# Shaping an antibody Fv against a putative Se/S carrier domain

The target is a putative Se/S carrier protein-like domain-containing protein from Eubacterium, possibly just one domain of it. Its site combines two helical stretches with neighbouring loops.

Target: MKEQDYYLLTFANTHAAMMAEGILKGLFEITIIPTLREISAGCGISIAIKALDIENVLKQLKTAKFDEALMDTYAVHHRDGKICPEPVCSK

Starting Fv: VH: QVQLQESGPGLVKPSETLSLTCTVSGGSINNPVDAWTWIRQSPGKGLEWIGHIYSSGVTNYNPSLKSRLTISIDTSKTQFSLKLSSVTAADTAIYYCVRNDPEDNDLIWGQGTMVTVSS VL: DIQMTQSPSSLSASVGDRVTITCQASQDVNDFVNWYQQKPGKAPKLLIYDATNLQTGVPSRFSGSGSGTDFTFTISSLQPEDIATYFCQHDYMMIWAFGGGTKVEIK

Modelled complex:
Amino acid sequence: MKEQDYYLLTFANTHAAMMAEGILKGLFEITIIPTLREISAGCGISIAIKALDIENVLKQLKTAKFDEALMDTYAVHHRDGKICPEPVCSK
Amino acid sequence: QVQLQESGPGLVKPSETLSLTCTVSGGSINNPVDAWTWIRQSPGKGLEWIGHIYSSGVTNYNPSLKSRLTISIDTSKTQFSLKLSSVTAADTAIYYCVRNDPEDNDLIWGQGTMVTVSS
Amino acid sequence: DIQMTQSPSSLSASVGDRVTITCQASQDVNDFVNWYQQKPGKAPKLLIYDATNLQTGVPSRFSGSGSGTDFTFTISSLQPEDIATYFCQHDYMMIWAFGGGTKVEIK
């Protein structure tokens, strides 16, 4: 299991990204970044989340009734100077 | 045991600002996931969500009221407040403050305070 | 804005009757619909959350169903203490809206 440096939330559209930012800002340390080129998403804006915060971030989005069909989560690792995003899937 | 109590003027003149405070006792206002909520109910009508605030200061407002609405929180006083500007008779209602703890689906309601908008 | 259209606005039924109340959301709200009971002079009480889940301490004669846009609330056998006004409410994407309410009376 590779240790990730952070997580990325990616979105189907800009409205979903703005709603997620509104839910999380002020509660967690978040960073808005361009969606990584390795990731295909409907919105070019992503939210970077510290690994220590991801569980509580996802809980907050669920609590806010955020529509999770509009969002994907990636674990991002830095390995040999490369950025390696890996999807976080749940069944 | 957590209790919420609304306070403020019961009568407000048209075009002025309605201002209410909710005082929280028997617990803290610092849980970051709790939404400190205002809801009103007009006589003979249903319920209307006004908006809410988290301890962080983050707010969400009913879109129909957003242009006239400010919700604020003072965690040091264990209080949160409502200001609604430019009121009309349509704003006459019972105003409730509510703690929404979504982790337990637990709502704690204040007693409600009647606010009448009249000349 | 997502509107909740609740029907009927009032109903009258006998003790023991099955009572059904419906709500329609103007847009898909997933299963994020709650049902409340309000007795005169009292704040509303949550009965059902997320369309189908019975709140702790609520009698099993109350139930909810539906997803997307169409939601149903049922009292399987109406009791005298169930005289109240009932409301649906969505909390989809942090925004709330209530239905217009259904006043339930005993014949």

H: and L: mark the binder's heavy and light chains, numbered sequentially; unprefixed residues are the target's. Every structure and binding outcome here comes from prediction, not measurement.

Initially, CDR-L1, L2 and L3 gather around the loop carrying Lys65, Phe66 and Asp67. CDR-H2 lies by Lys25 and Gly26, and CDR-H3 by Lys59 and Thr63. This design is our first running best.

## Candidate 1

We begin in CDR-L3 with L:Met93→Thr and L:Met94→Leu. L:Met93 packs against Met19, Phe66 and Asp67, and L:Met94 against Ile23 and Ala64; their main chains hydrogen-bond to those of Lys65 and Ala64, respectively. The result is a far poorer predicted binder, with no reliable pose. Shorter, branched side chains may fit badly here, though either replacement could be responsible.

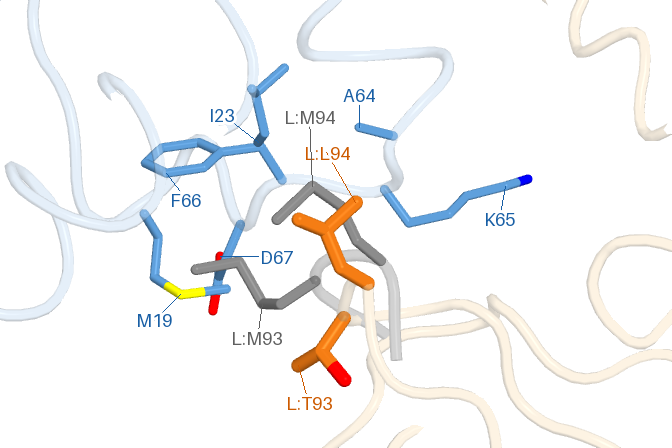
L:Met93→Thr and L:Met94→Leu, overlaid on the earlier pose near Met19, Ile23 and Ala64 through Asp67, with old side chains gray, new ones orange and target residues blue. Dashes in these pictures mark polar contacts in a single prediction; the text goes by what most predictions agree on, which may be fewer bonds.

## Candidate 2

L:Tyr92→Gln replaces a CDR-L3 residue that both rests on Asp67 and hydrogen-bonds to it. The calculation strongly disfavors this and cannot place the Fv confidently. Glutamine can donate hydrogen bonds, so tyrosine's reach or rigid ring probably matters.

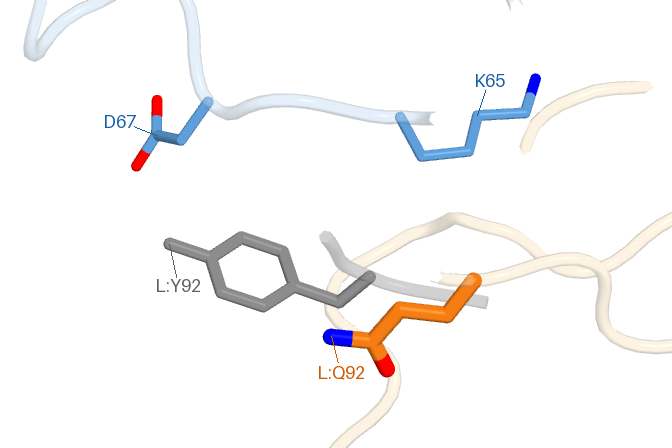
L:Tyr92→Gln beside Lys65 and Asp67.

## Candidate 3

H:Ser56→Ala alters a CDR-H2 contact with Gly26, while L:Asp50→Asn neutralizes a CDR-L2 salt bridge to Lys65. The ranking is about the same, so neither is kept. The alanine grazes Gly26 and Leu27, and the asparagine hydrogen-bonds to Lys65, apparently an adequate substitute for the charge pair.

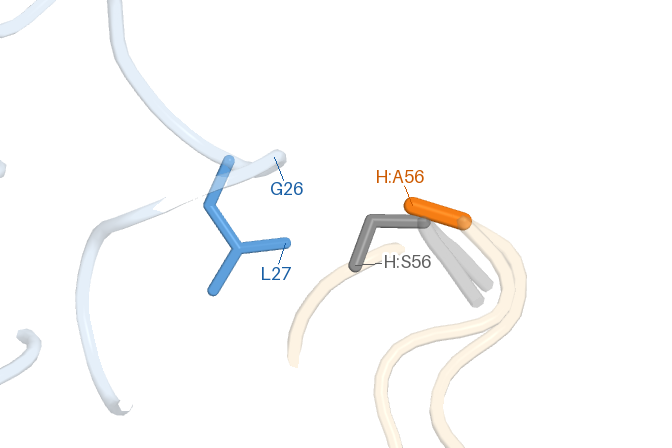
H:Ser56→Ala beside Gly26 and Leu27.

## Candidate 4

L:Asn30→Asp changes a CDR-L1 residue that brushes Asp67, and L:Tyr92→Phe removes the hydroxyl from that aspartate's hydrogen-bonding partner. The predicted loss is large, and the pose becomes uncertain. Repulsion between the aspartates, the missing hydrogen bond, or both could explain it.

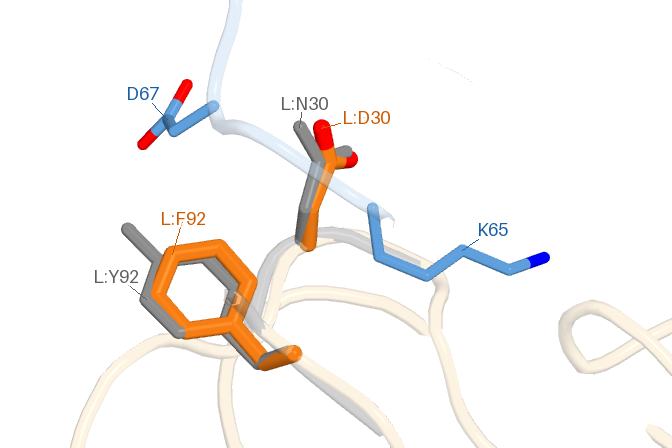
L:Tyr92→Phe and L:Asn30→Asp, overlaid on the earlier pose near Lys65 and Asp67.

## Candidate 5

L:Tyr92→Phe, at the Asp67 contact, now accompanies L:Met94→His, at the contact with Ile23 and Ala64. This ranks far worse, without a dependable pose. The shared loss of the hydroxyl looks suspect, but a rigid imidazole might also fit poorly where methionine could bend.

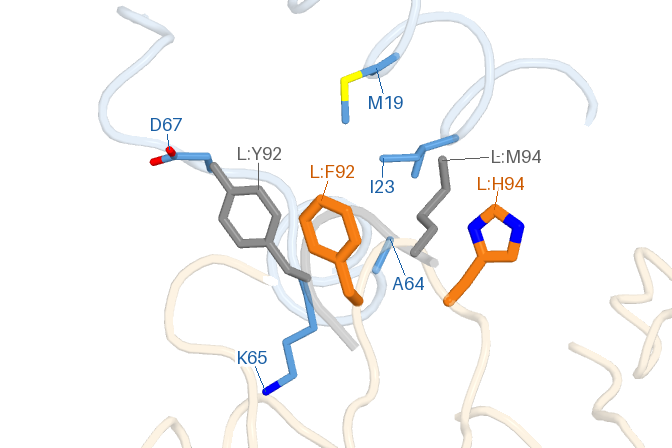
L:Met94→His and L:Tyr92→Phe near Met19, Ile23, Ala64, Lys65 and Asp67.

## Candidate 6

L:Asp91→Glu lengthens a CDR-L3 residue lying against Lys65, and L:Tyr92→Lys puts a positive charge at the Asp67 contact. The pair is heavily disfavored by the calculation, which finds no convincing pose. Charge complementarity seems insufficient to replace the tyrosine, although the glutamate may contribute.

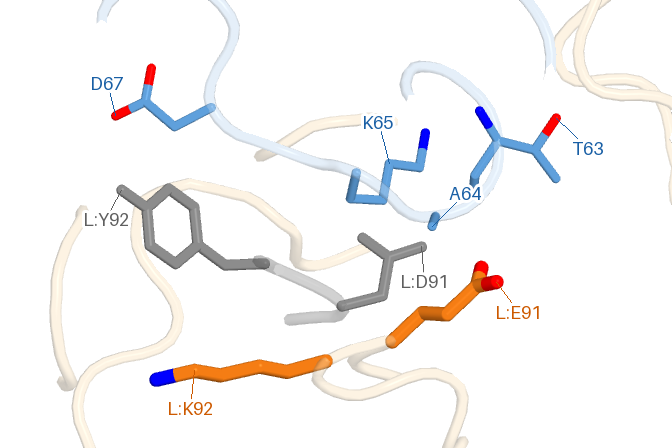
L:Asp91→Glu and L:Tyr92→Lys near Thr63, Ala64, Lys65 and Asp67.

## Candidate 7

H:Val58→Thr changes a CDR-H2 residue resting on Lys25, and L:Phe32→Trp enlarges a CDR-L1 ring resting on Lys65. This is a better predicted binder and becomes the running best, carrying both forward. The threonine only skims Gly22 and Lys25, whereas the indole spans Lys65, Phe66 and Asp67. That broader coverage is a plausible explanation, though the replacements are not separated.

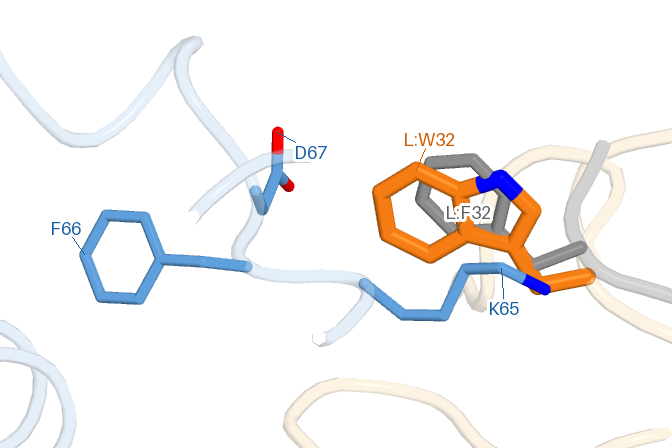
L:Phe32→Trp beside Lys65, Phe66 and Asp67.

## Candidate 8

L:Trp32→Leu exchanges the indole across Lys65, Phe66 and Asp67 for a smaller aliphatic group. It ranks far worse, and no trustworthy pose emerges. Since phenylalanine and tryptophan both support a pose, this loop probably wants a flat aromatic face rather than mere hydrophobicity.

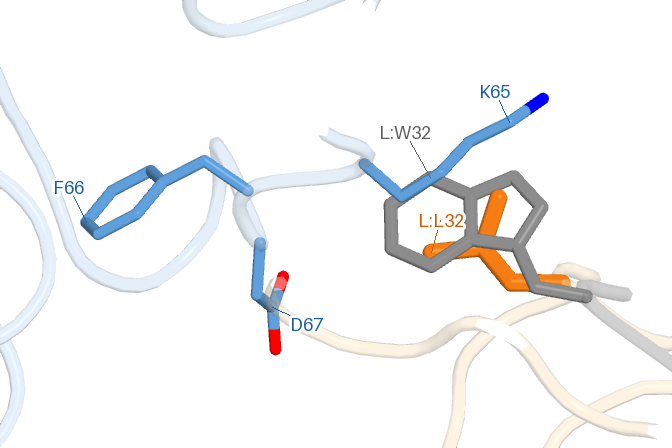
L:Trp32→Leu beside Lys65, Phe66 and Asp67.

## Candidate 9

In the running best, L:Asp91 both packs against Lys65 and forms a salt bridge with it. L:Asp91→Asn leaves the ranking essentially unchanged and is not adopted. Packing survives without the bridge, which may be dispensable because L:Asp50 is still available to pair with the lysine.

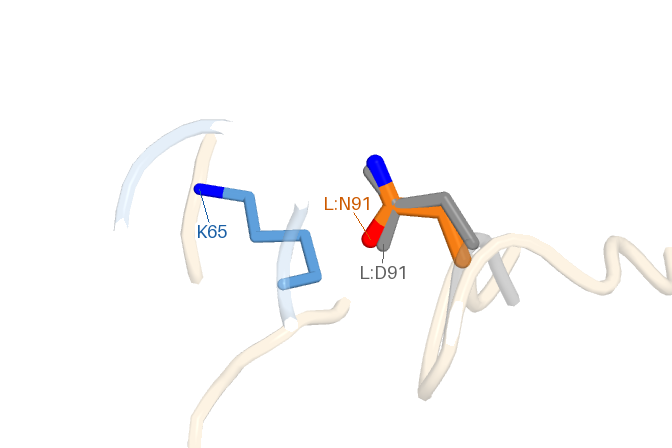
L:Asp91→Asn beside Lys65.

## Candidate 10

H:Pro102→Val replaces the CDR-H3 residue lying on Thr63. The outcome is a predicted loss. Valine still packs against Thr63, so the contacts offer no explanation; a change in the loop's conformational preferences is possible.

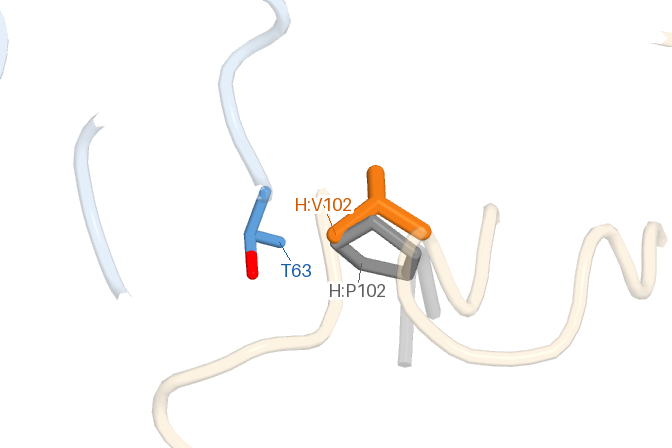
H:Pro102→Val beside Thr63.

## Candidate 11

L:Asp50→Glu extends a salt-bridge partner of Lys65, while L:Tyr92→Asn shortens the residue bonded to Asp67. The calculation strongly disfavors the combination and leaves its placement unresolved. Losing tyrosine could be enough, as with glutamine earlier, so we learn little about the glutamate.

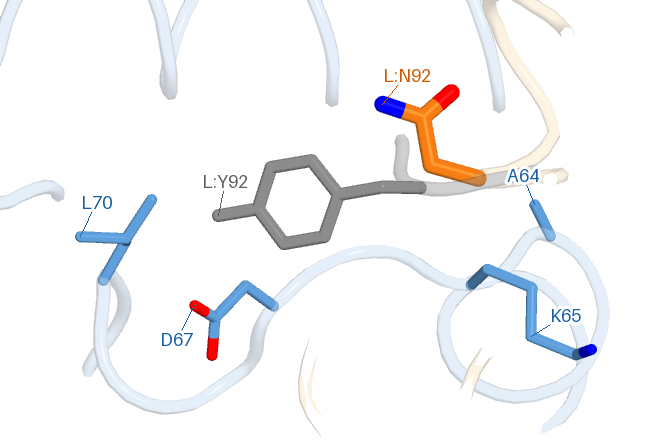
L:Tyr92→Asn, overlaid on the earlier pose near Ala64, Lys65, Asp67 and Leu70.

## Candidate 12

L:Asp50→Glu, at the Lys65 salt bridge, is paired with H:Ser56→Val, where serine now only brushes Gly26. This is a much poorer predicted binder, lacking a credible pose. An extra methylene might misplace the carboxylate, or the branched valine might crowd the target's loop.

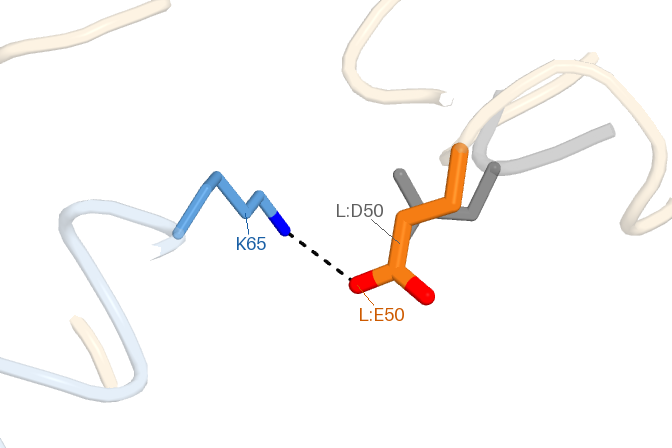
L:Asp50→Glu beside Lys65.

## Candidate 13

L:Asn30→His and L:Tyr92→Asn both act at Asp67, which the asparagine grazes and the tyrosine hydrogen-bonds. The candidate ranks far worse, with no settled pose. Any help from histidine apparently cannot make up for the tyrosine, and its own effect remains unknown.

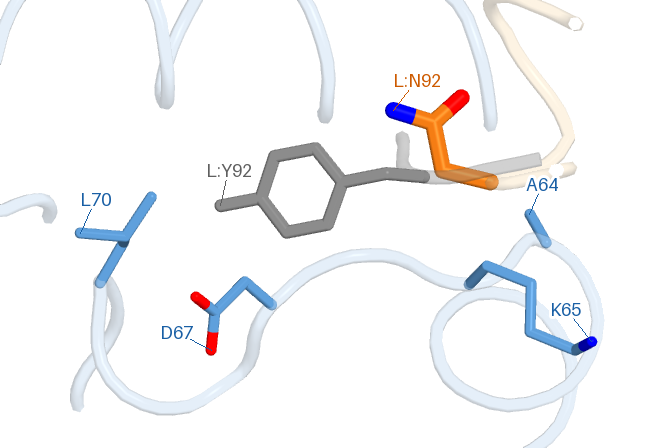
L:Tyr92→Asn, overlaid on the earlier pose near Ala64, Lys65, Asp67 and Leu70.

## Candidate 14

H:Ser56→Leu adds bulk at the light contact with Gly26, and L:Asp91→Tyr puts a ring in place of a salt-bridge partner of Lys65. A large predicted loss follows, and the pose is unreliable. As with valine, position H:56 may lack room, but an effect of the tyrosine cannot be excluded.

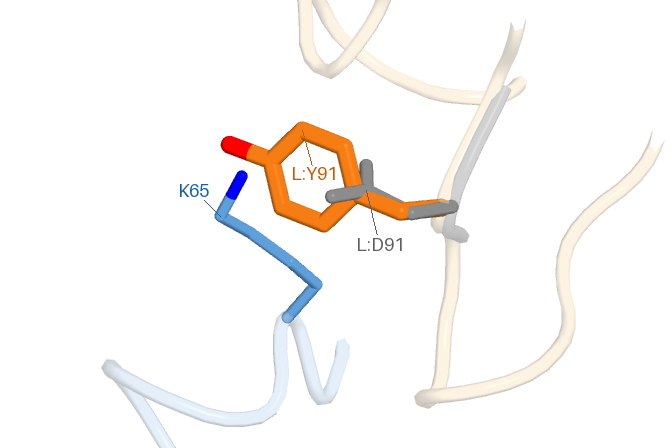
L:Asp91→Tyr, overlaid on the earlier pose near Lys65.

## Candidate 15

L:Tyr92→Ile puts a branched hydrocarbon in place of the ring and hydroxyl that engage Asp67. It is strongly disfavored, yielding no secure pose. Together with the glutamine result, this suggests that neither polarity nor hydrophobic bulk alone does tyrosine's job.

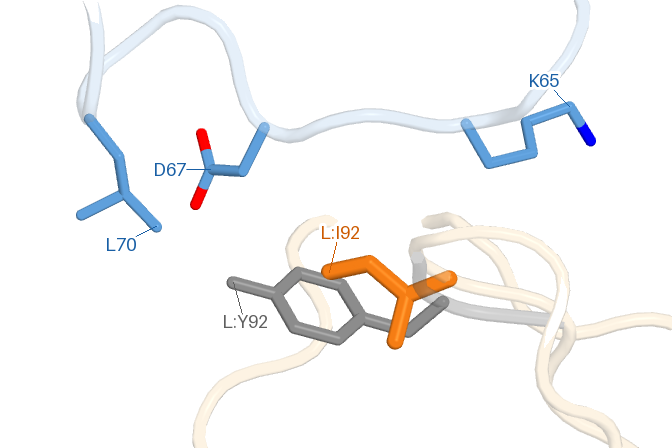
L:Tyr92→Ile, overlaid on the earlier pose near Lys65, Asp67 and Leu70.

## Candidate 16

H:Thr58→Trp enlarges a residue skimming Gly22 and Lys25, while L:Asp91→Trp replaces an aspartate paired with Lys65. The calculation rates this about level, and the running best stands. H:Trp58 covers Met19, Gly22 and Ile23, L:Trp91 lies against Lys65 without a salt bridge, and L:Met94 picks up Met19. Extra packing brings no net benefit, perhaps because effects cancel. Position L:91 can evidently accept a large ring, so bulk there is an unlikely explanation for candidate 14.

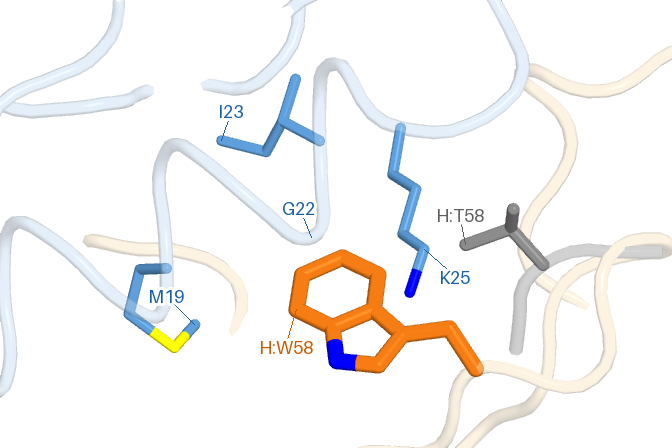
H:Thr58→Trp beside Met19, Gly22, Ile23 and Lys25.

## Candidate 17

L:Met94→Gln puts an amide on the side chain packing against Ile23 and Ala64. The predicted gain is large, and this becomes the running best. Glutamine keeps those contacts, reaches Met19 and hydrogen-bonds to the Ala64 backbone. Elsewhere, H:Val33 meets Leu27 and L:Met93 meets Leu70. Glutamine probably suits this spot by retaining methionine's slender reach while offering a polar tip to the target's main chain.

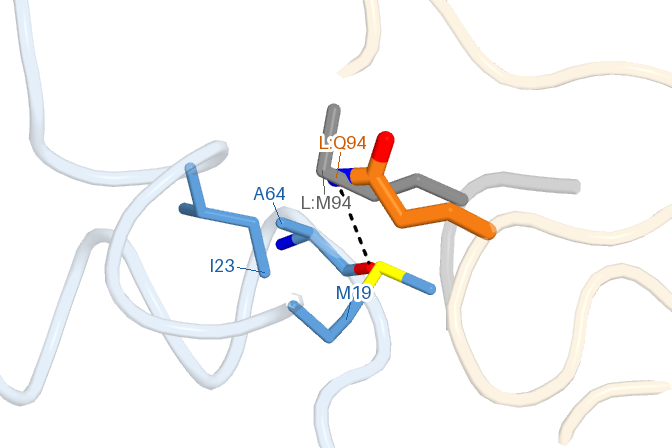
L:Met94→Gln beside Met19, Ile23 and Ala64.

## Candidate 18

H:Tyr54→Phe changes a CDR-H2 residue with no persistent target contact, and H:Pro102→Gln replaces the proline on Thr63. The pair ranks better, and both enter the running best. Phenylalanine still has no stable contact, and glutamine merely grazes Thr63 and Ala64. However, H:Thr58 gains a hydrogen bond to the Gly22 backbone and H:Asn60 packs against Met19, while H:Val33 leaves Leu27. The benefit may come from the heavy chain settling differently, but neither replacement can be credited alone.

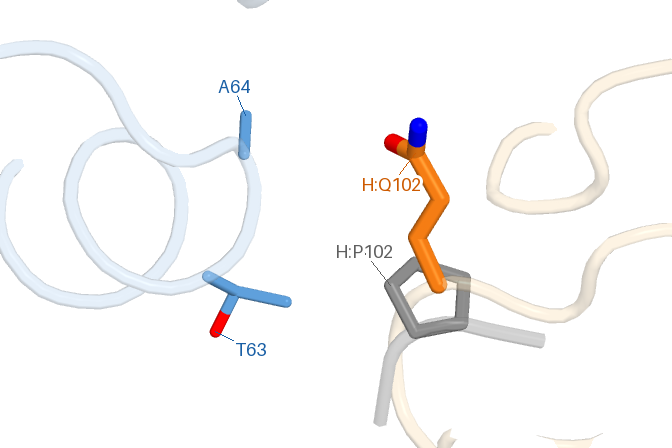
H:Pro102→Gln beside Thr63 and Ala64.

## The final design and what the target wants

Candidate 18 is the best overall, a far better predicted binder than the start, with a confidently modelled interface. It carries H:Tyr54→Phe, H:Val58→Thr, H:Pro102→Gln, L:Phe32→Trp and L:Met94→Gln.

Final Fv: VH: QVQLQESGPGLVKPSETLSLTCTVSGGSINNPVDAWTWIRQSPGKGLEWIGHIFSSGTTNYNPSLKSRLTISIDTSKTQFSLKLSSVTAADTAIYYCVRNDQEDNDLIWGQGTMVTVSS VL: DIQMTQSPSSLSASVGDRVTITCQASQDVNDWVNWYQQKPGKAPKLLIYDATNLQTGVPSRFSGSGSGTDFTFTISSLQPEDIATYFCQHDYMQIWAFGGGTKVEIK

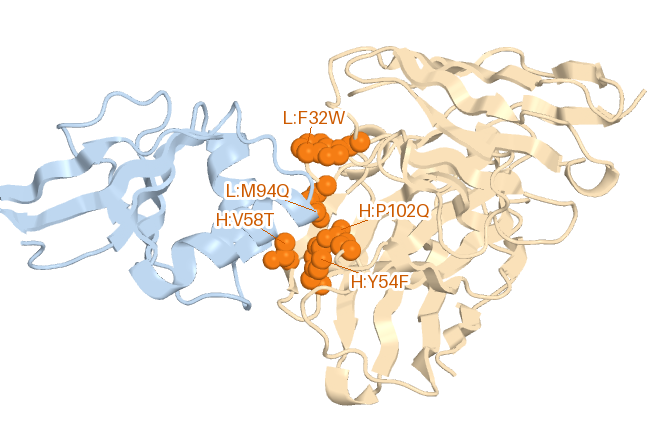
The final complex, with the target pale blue, the binder pale orange and side chains differing from the start as orange spheres.

The predictions favor a light chain wrapped around the Lys65–Asp67 loop. That means an aromatic at L:32, with tryptophan in the best design; tyrosine at L:92, packing and hydrogen-bonding to Asp67; and glutamine at L:94, lying along Met19 and Ile23 and bonding to the Ala64 backbone. L:Met93 supplies nonpolar packing and a main-chain bond to Lys65, though it is never varied alone. Aspartates at L:50 and L:91 pair with Lys65, but either charge seems expendable while the other remains.

The heavy chain adds H:Pro32 on Leu27, a small H:Ser56 on Lys25, H:Thr58 bonded to the Gly22 backbone and H:Asn60 on Met19.

The calculations argue most clearly against replacing L:Tyr92, or putting leucine at L:32, and less strongly against valine at H:102. Larger residues at H:56, glutamate at L:50, and leucine or histidine at L:94 deserve caution, although each is seen only alongside another replacement.